Changes to a minibinder and their predicted effects on binding

The target is a bacterial gamma-butyrobetaine hydroxylase-like N-terminal domain-containing protein.

Target sequence: MGISRPRPIEIKRLPELPGLRVAWSDGHVSLFEGRALRLACPCATCIEEWSGEPILDPSTVPERVSAEDIQLVGLYGIRIGWSDGHGTGIYTFERLRALCPCETCASGRPGAAGAQRSSS

Starting binder sequence: SSMALVRKIVSEALEGAEPYYSKSKKEVYAVLNAFIEKYEDQLDQDMLHFILQRFHEAVEARIKAANQ

Modelled complex:
Amino acid sequence: MGISRPRPIEIKRLPELPGLRVAWSDGHVSLFEGRALRLACPCATCIEEWSGEPILDPSTVPERVSAEDIQLVGLYGIRIGWSDGHGTGIYTFERLRALCPCETCASGRPGAAGAQRSSS
Amino acid sequence: SSMALVRKIVSEALEGAEPYYSKSKKEVYAVLNAFIEKYEDQLDQDMLHFILQRFHEAVEARIKAANQ
């Protein structure tokens, strides 16, 4: 029983960024830059299934790649259709949350900016 | 093996969803949710990823065929 269950309650495309805003059931909000999320695609053409090594060449991903289509996959993840034509990757909600770039989600790693609360 | 369980769950969910491919995508994924819940204590996040990936790919093909 190791599965954490934060779930999105709202997913909104942000065309200006471009990117994706996710509001989670635990009150957290994630802002994903489109290119960063596209580079993290977990499908078999982007990540070597056996080793986990990246296959996707970052130079093939446009700077302003954007999410054009978002489909829920059961209660457990989303499929994202990208403006570069890629659409085979399914992000589980746990993986999507683990990809959150915000300071709070990053603060538990080496190199974080300081204390967990409001540090200066 | 963990991939054998992944294949089993996907196969069973695809079969269980058969009445719904021409009718309701919501009902198709409700079947998947029920099978994932049934096996939940045997699943880790990698297995869940592969289940979702394979089920989604197969469902898209079956819905397309059913709507012709």

Every structure and binding outcome here is a prediction drawn from a modeled interface, not a measurement.

The first design makes the changes Asn33→Asp/Ala34→Pro/Phe50→Lys in the binder and is predicted to bind far worse than the starting sequence. Before the changes, Asn33 in helix 2 lies against target Gly74, Leu75 and Tyr76 and hydrogen-bonds to the Leu75 backbone. Phe50 in helix 3 rests on target Glu49, and Ala34 has no steady partner. Afterward, the binder cannot be placed on the target with confidence. Proline within a helix is a natural suspect because it lacks the backbone NH that helical hydrogen bonding needs, but this design does not separate the three changes. The starting sequence remains the parent, the best design so far.

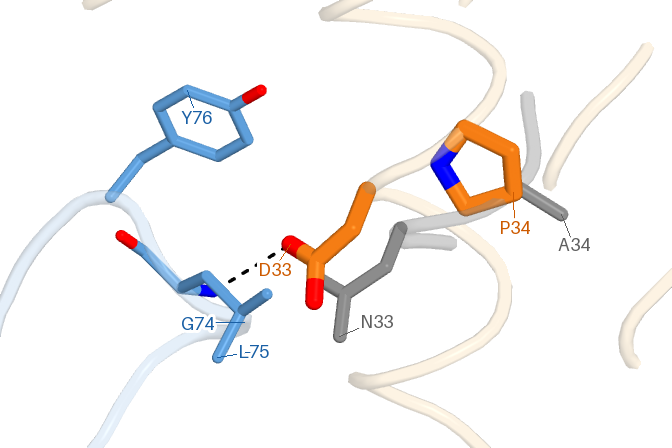
Asn33→Asp/Ala34→Pro near target Gly74, Leu75 and Tyr76, with old side chains in gray, new ones in orange and target residues in blue. These views use one predicted model apiece and draw its polar contacts as dashes; the text goes by what most predictions agree on, which may be fewer bonds.

With Gln45→Glu/Arg54→Tyr, both in helix 3, predicted affinity is higher. Gln45 hydrogen-bonds to target Thr92 and Glu94. Glu45 keeps the bond to Thr92, lies against both residues and adds a salt bridge to target Arg95. At position 54, a salt bridge to target Glu49 gives way to a hydrogen bond from the tyrosine. The new charge pair is a plausible source of the gain, though either change could be responsible. Both are carried forward in the new parent.

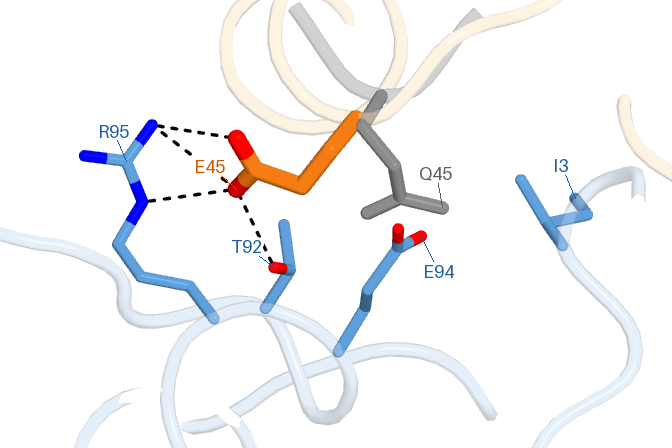
Gln45→Glu with target Ile3, Thr92, Glu94 and Arg95.

The design carrying Met3→Phe/Leu48→Phe/Tyr54→His underperforms the parent in silico by a wide margin. In the parent, Met3 of helix 1 touches target Trp50, Leu48 of helix 3 sits against target Ile3, Tyr76 and Thr92, and Tyr54 bonds to target Glu49. No reliable complex emerges for the variant. A phenyl ring may be too bulky for the space at 48, although the other two changes may also contribute. None is kept.

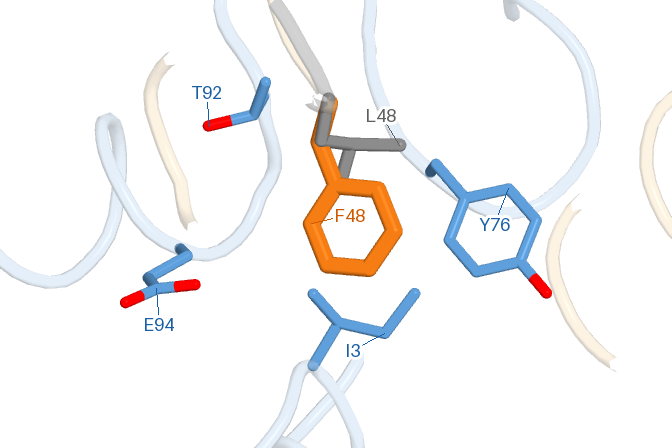
Leu48→Phe, overlaid on the parent's pose, among target Ile3, Tyr76, Thr92 and Glu94.

Gln53→Ile, a single change in helix 3, gives a design predicted to bind much more weakly. The glutamine rests on target Ile90 and hydrogen-bonds to the backbone of target Thr88 and Ile90. With isoleucine, the binder's placement becomes uncertain. An isoleucine side chain offers nonpolar surface but no hydrogen bonds, which suggests that the polar links to the target backbone matter here. Gln53 stays.

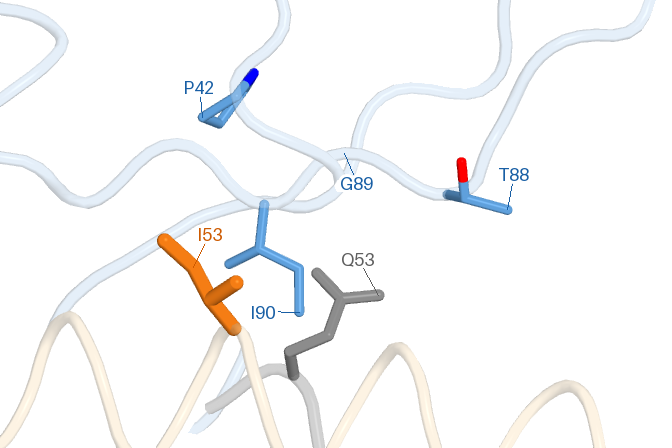
Gln53→Ile beside target Pro42, Thr88, Gly89 and Ile90.

For Glu45→Phe/Leu48→Glu, predicted affinity is far lower than the parent's. Phenylalanine cannot reproduce the hydrogen bond from Glu45 to target Thr92 or its salt bridge to target Arg95. Glutamate at 48 brings a charge to where leucine meets target Tyr76 and Thr92, and burying an unpaired charge is usually costly. Either mismatch could explain why the model finds no convincing arrangement, and the parent is unchanged.

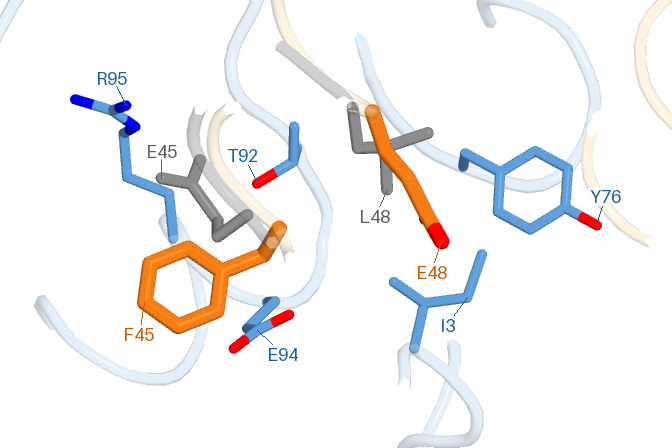
Glu45→Phe/Leu48→Glu, overlaid on the parent's pose, with target Ile3, Tyr76, Thr92, Glu94 and Arg95.

Next is Tyr29→Ser in helix 2, and this design is predicted to bind far worse. The tyrosine covers target Val73 and Gly74, while the serine variant has no dependable docked structure. Glycine leaves the backbone exposed, so a flat ring can lie close against it and the neighboring valine. Serine is probably too small to cover this patch, and the parent keeps Tyr29.

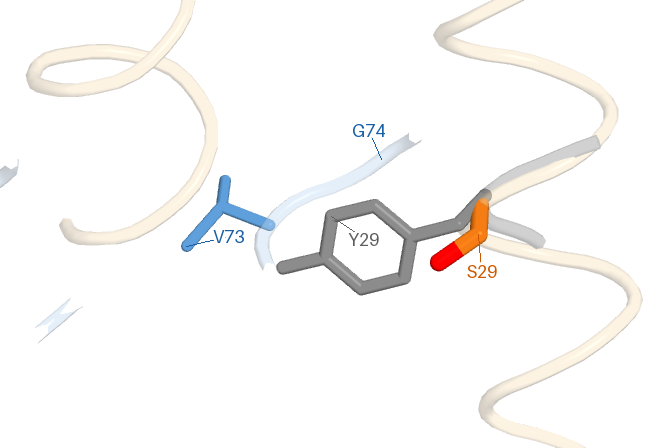
Tyr29→Ser next to target Val73 and Gly74.

Asn33→Thr lowers predicted affinity sharply. Asparagine fits against target Gly74, Leu75 and Tyr76 and bonds to the Leu75 backbone, but no trustworthy contacts can be read for threonine. Although threonine is also small and polar, it branches close to the main chain and its hydroxyl has a shorter reach than the amide. The site appears to need a particular geometry as well as polarity. The change is dropped.

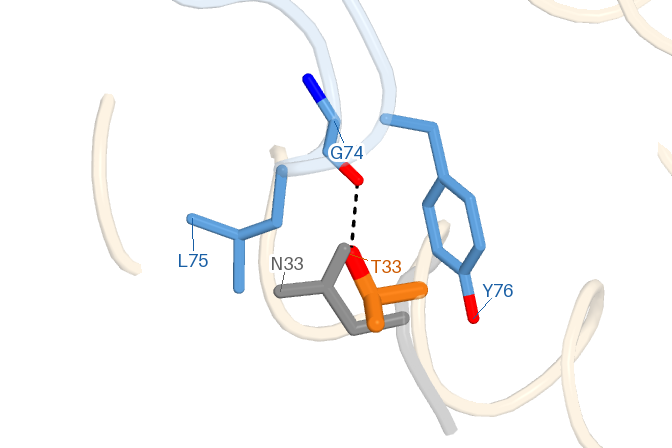
Asn33→Thr with target Gly74, Leu75 and Tyr76.

With Leu52→Pro, the binder underperforms severely in silico. Leu52 projects from helix 3 onto a hydrophobic cluster formed by target Val73, Tyr76 and Ile90, and the proline variant finds no well-defined position on the target. Proline would both shrink this nonpolar contact and probably distort the helix that carries much of the interface. The two effects cannot be told apart here. Leu52 is retained.

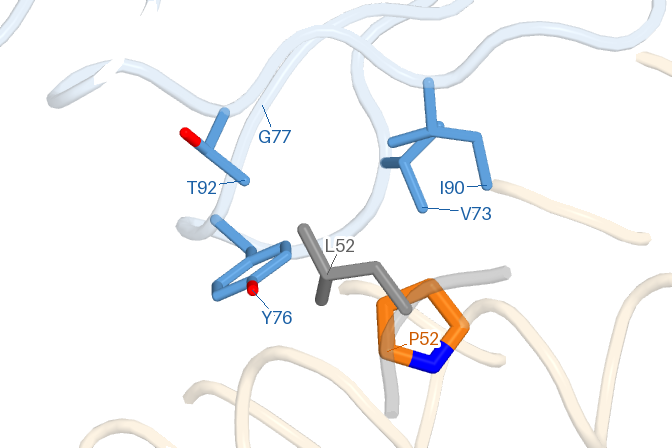
Leu52→Pro among target Val73, Tyr76, Gly77, Ile90 and Thr92.

The design with Asp46→Asn, in helix 3, is predicted to bind more tightly than the parent. Asp46 forms a salt bridge with target Arg95, whereas the similarly sized but neutral asparagine only grazes it. The contacts do not explain why giving up a salt bridge helps. One possibility is that a second acid is unfavorable beside binder Glu45, which already pairs with the same arginine. This design becomes the parent, carrying Glu45, Asn46 and Tyr54.

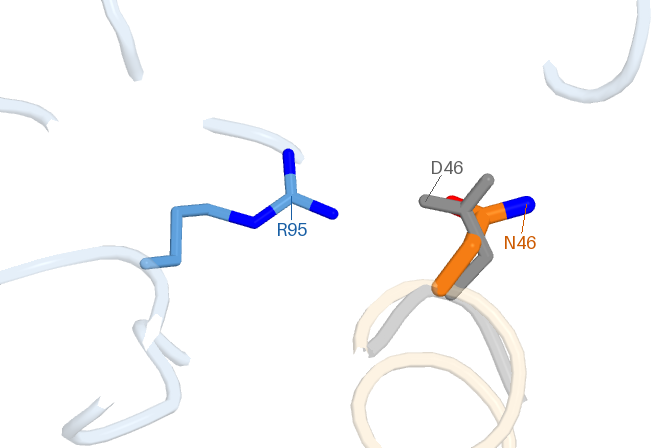
Asp46→Asn beside target Arg95.

After His49→Ile/Tyr54→Lys, both in helix 3, predicted affinity is much lower. Binder His49 leans on target Pro42 and hydrogen-bonds to the backbone of target Ile90, while Tyr54 bonds to target Glu49. The variant yields no credible complex. Isoleucine gives up the polar ring of histidine, and lysine, though it could in principle pair with the glutamate, replaces a rigid ring with a flexible chain. The loss cannot be assigned to one change, and neither is kept.

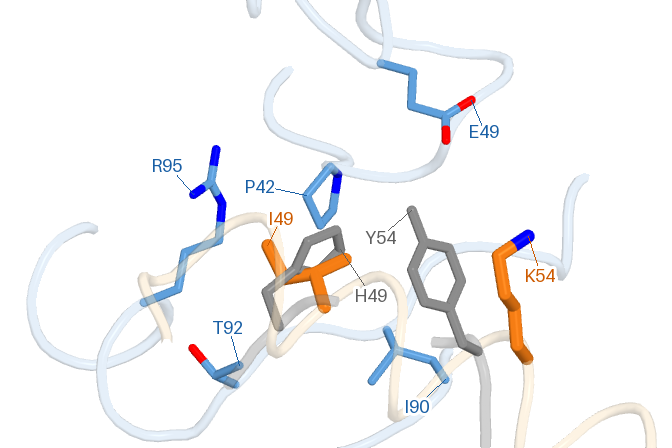
His49→Ile/Tyr54→Lys with target Pro42, Glu49, Ile90, Thr92 and Arg95.

Leu48→Asn/Gln53→Phe produces a design predicted to bind far more weakly. The parent has Leu48 against target Tyr76 and Thr92, and Gln53 bonded to the target backbone at Thr88 and Ile90. The variant's binding mode is unresolved. It puts a polar amide at a nonpolar contact and a nonpolar ring at a hydrogen-bonding site, so both changes plausibly do harm. The parent stands.

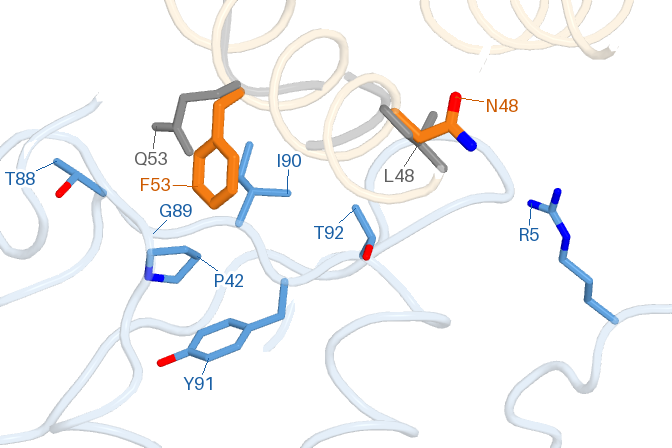
Leu48→Asn/Gln53→Phe, overlaid on the parent's pose, with target residues including Pro42, Thr88, Ile90 and Thr92.

The combination Asn33→His/Glu40→His/Leu52→Gln greatly underperforms in silico. In the parent, Glu40 of helix 2 only brushes target Ile3, whereas Asn33 holds the backbone of target Leu75 and Leu52 fills the space by target Val73, Tyr76 and Ile90. The variant cannot be docked with any certainty. A larger ring at 33 or a polar group at 52 seems a likelier cause than the peripheral change at 40, but none is isolated. All three are discarded.

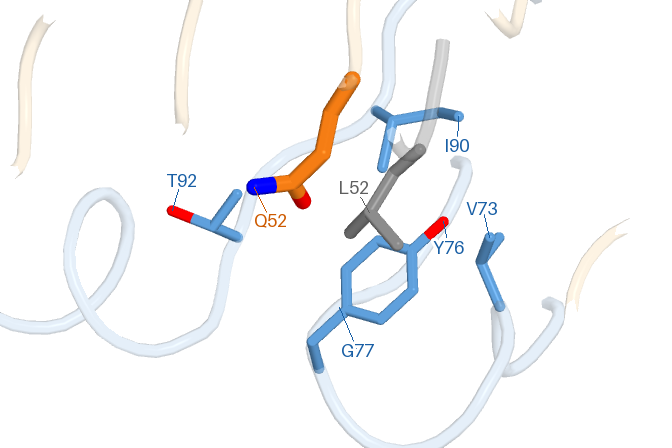
Leu52→Gln with target Val73, Tyr76, Gly77, Ile90 and Thr92.

With Asn33→Lys alone, the binder is predicted to bind much worse. The close fit of asparagine along target Gly74 to Tyr76 gives way to an ill-defined interface. Lysine is long and positively charged, and its side chain cannot accept a hydrogen bond. Together with the threonine result, this suggests that the target backbone at Leu75 favors a short, precisely placed acceptor. The parent keeps its asparagine.

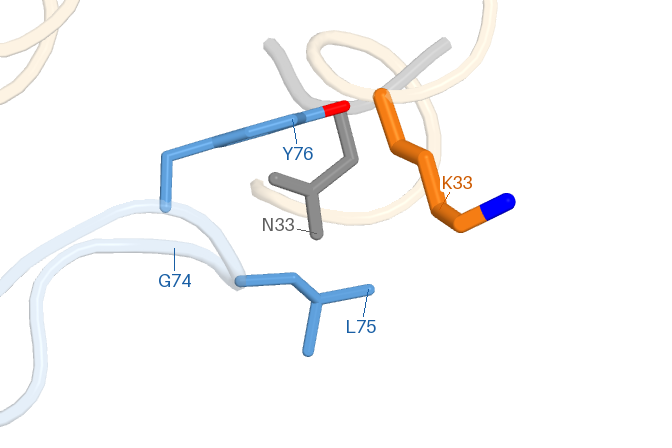
Asn33→Lys near target Gly74, Leu75 and Tyr76.

For Gln53→Trp, predicted affinity falls far below that of the parent. The glutamine's bonds to the backbone of target Thr88 and Ile90 have no identifiable replacement, since the variant's placement is unreliable. Tryptophan has an NH donor, but it is fixed in a large, rigid ring that probably cannot sit where the slender amide does. As with isoleucine and phenylalanine, added nonpolar surface seems a poor substitute, and the change is set aside.

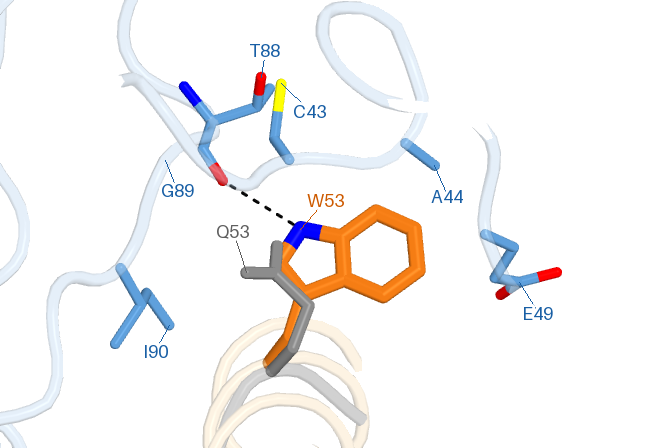
Gln53→Trp among target Cys43, Ala44, Glu49, Thr88, Gly89 and Ile90.

The design carrying Asn33→Asp/His49→Arg/Phe50→Lys outperforms the parent in silico. Asp33, nearly identical in shape to asparagine, keeps the contacts with target Gly74, Leu75 and Tyr76 and the bond to the Leu75 backbone, consistent with an acceptor role. Arg49 still rests on target Pro42, bonds to its backbone instead of that of target Ile90, and reaches target Thr92, though it comes near the like charge of target Arg95. Lys50 scarcely meets target Glu49, on which Phe50 rests in the parent. Elsewhere, binder Glu45 gains close contact with target Thr92, and binder Met3 loses its contact with target Trp50.

All three changes pass into the new parent. Two of them also appear in the first design, which points to Ala34→Pro as the likely problem there, although the surrounding sequence differs.

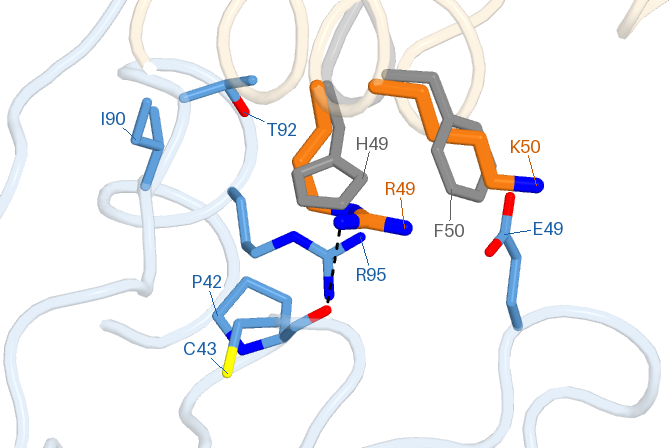
His49→Arg/Phe50→Lys with target Pro42, Cys43, Glu49, Ile90, Thr92 and Arg95.

The reversion Arg49→His leaves predicted affinity about the same. Histidine still lies on target Pro42 but lacks the arginine's backbone bond, and both this position and binder Glu45 lose their packing against target Thr92. The like-charge approach to target Arg95 also disappears, which may offset those losses. Arginine therefore seems unnecessary for the preceding gain, which more likely comes from Asp33, Lys50 or both. The parent stays as it is, with Arg49.

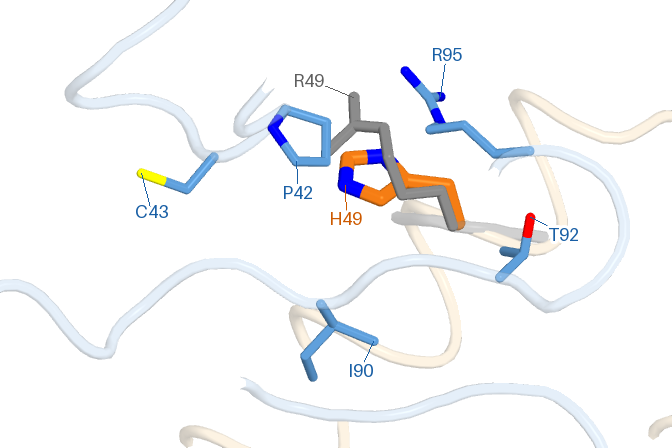
Arg49→His beside target Pro42, Cys43, Ile90, Thr92 and Arg95.

With Leu48→Asn on its own, the binder is predicted to bind far more weakly. Leucine nestles against target Tyr76 and Thr92, while the asparagine variant settles into no clear binding mode. A shorter, polar side chain probably covers the tyrosine ring poorly and costs more to remove from water. This change, earlier paired with Gln53→Phe, is enough for a large loss by itself and is not kept.

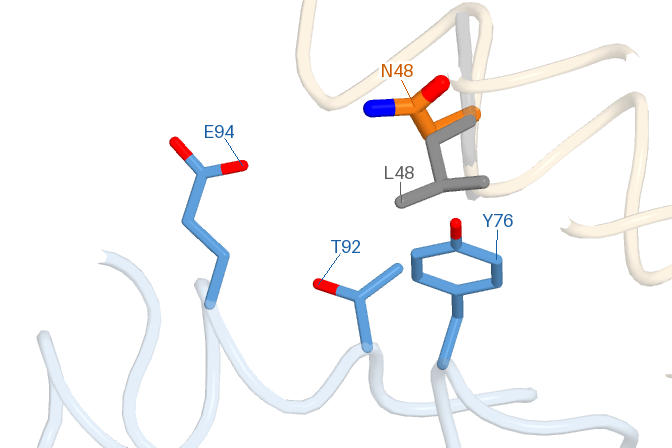
Leu48→Asn with target Tyr76, Thr92 and Glu94.

The best design overall is the standing parent, which differs from the start by Asn33→Asp/Gln45→Glu/Asp46→Asn/His49→Arg/Phe50→Lys/Arg54→Tyr. It is predicted to bind far better than the starting binder, and its interface is modeled with confidence.

Final binder sequence: SSMALVRKIVSEALEGAEPYYSKSKKEVYAVLDAFIEKYEDQLDENMLRKILQYFHEAVEARIKAANQ

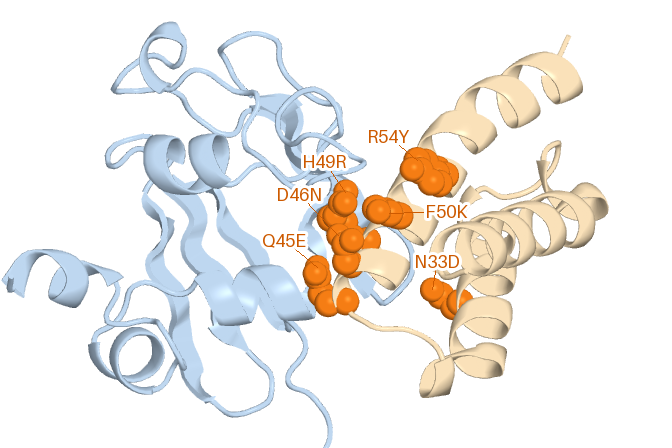
The whole final complex, with the target in pale blue, the binder in pale orange and the side chains that differ from the start as orange spheres.

The predictions favor a binder whose second and third helices cover the target's nonpolar patch at Val73, Tyr76 and Ile90. Binder Leu48 and Leu52 supply medium-sized hydrophobic side chains there, and Tyr29 lays a ring over target Val73 and Gly74. Binder Ile36 on target Tyr76 and binder His56 on target Arg79 and Ile90 extend this surface, though neither is varied here.

Around that patch, the models favor closely fitted hydrogen bonds to the target backbone: aspartate or asparagine at binder position 33 for target Leu75, and glutamine at 53 for target Thr88 and Ile90. Glutamate at 45, facing target Thr92 and Arg95, and tyrosine at 54, facing target Glu49, are favored as a pair, and neutral asparagine is preferred to aspartate at 46. Binder position 49 accepts histidine or arginine against target Pro42, and 50 tolerates a lysine that makes little contact.

The predictions argue against shrinking binder Tyr29 to serine, making Leu48 polar, placing threonine or lysine at 33, or replacing Gln53 with a hydrophobic or bulky residue. They also disfavor proline in the interface helices. A ring at 48 and a polar residue at 52 look risky too, though each appears only alongside other changes.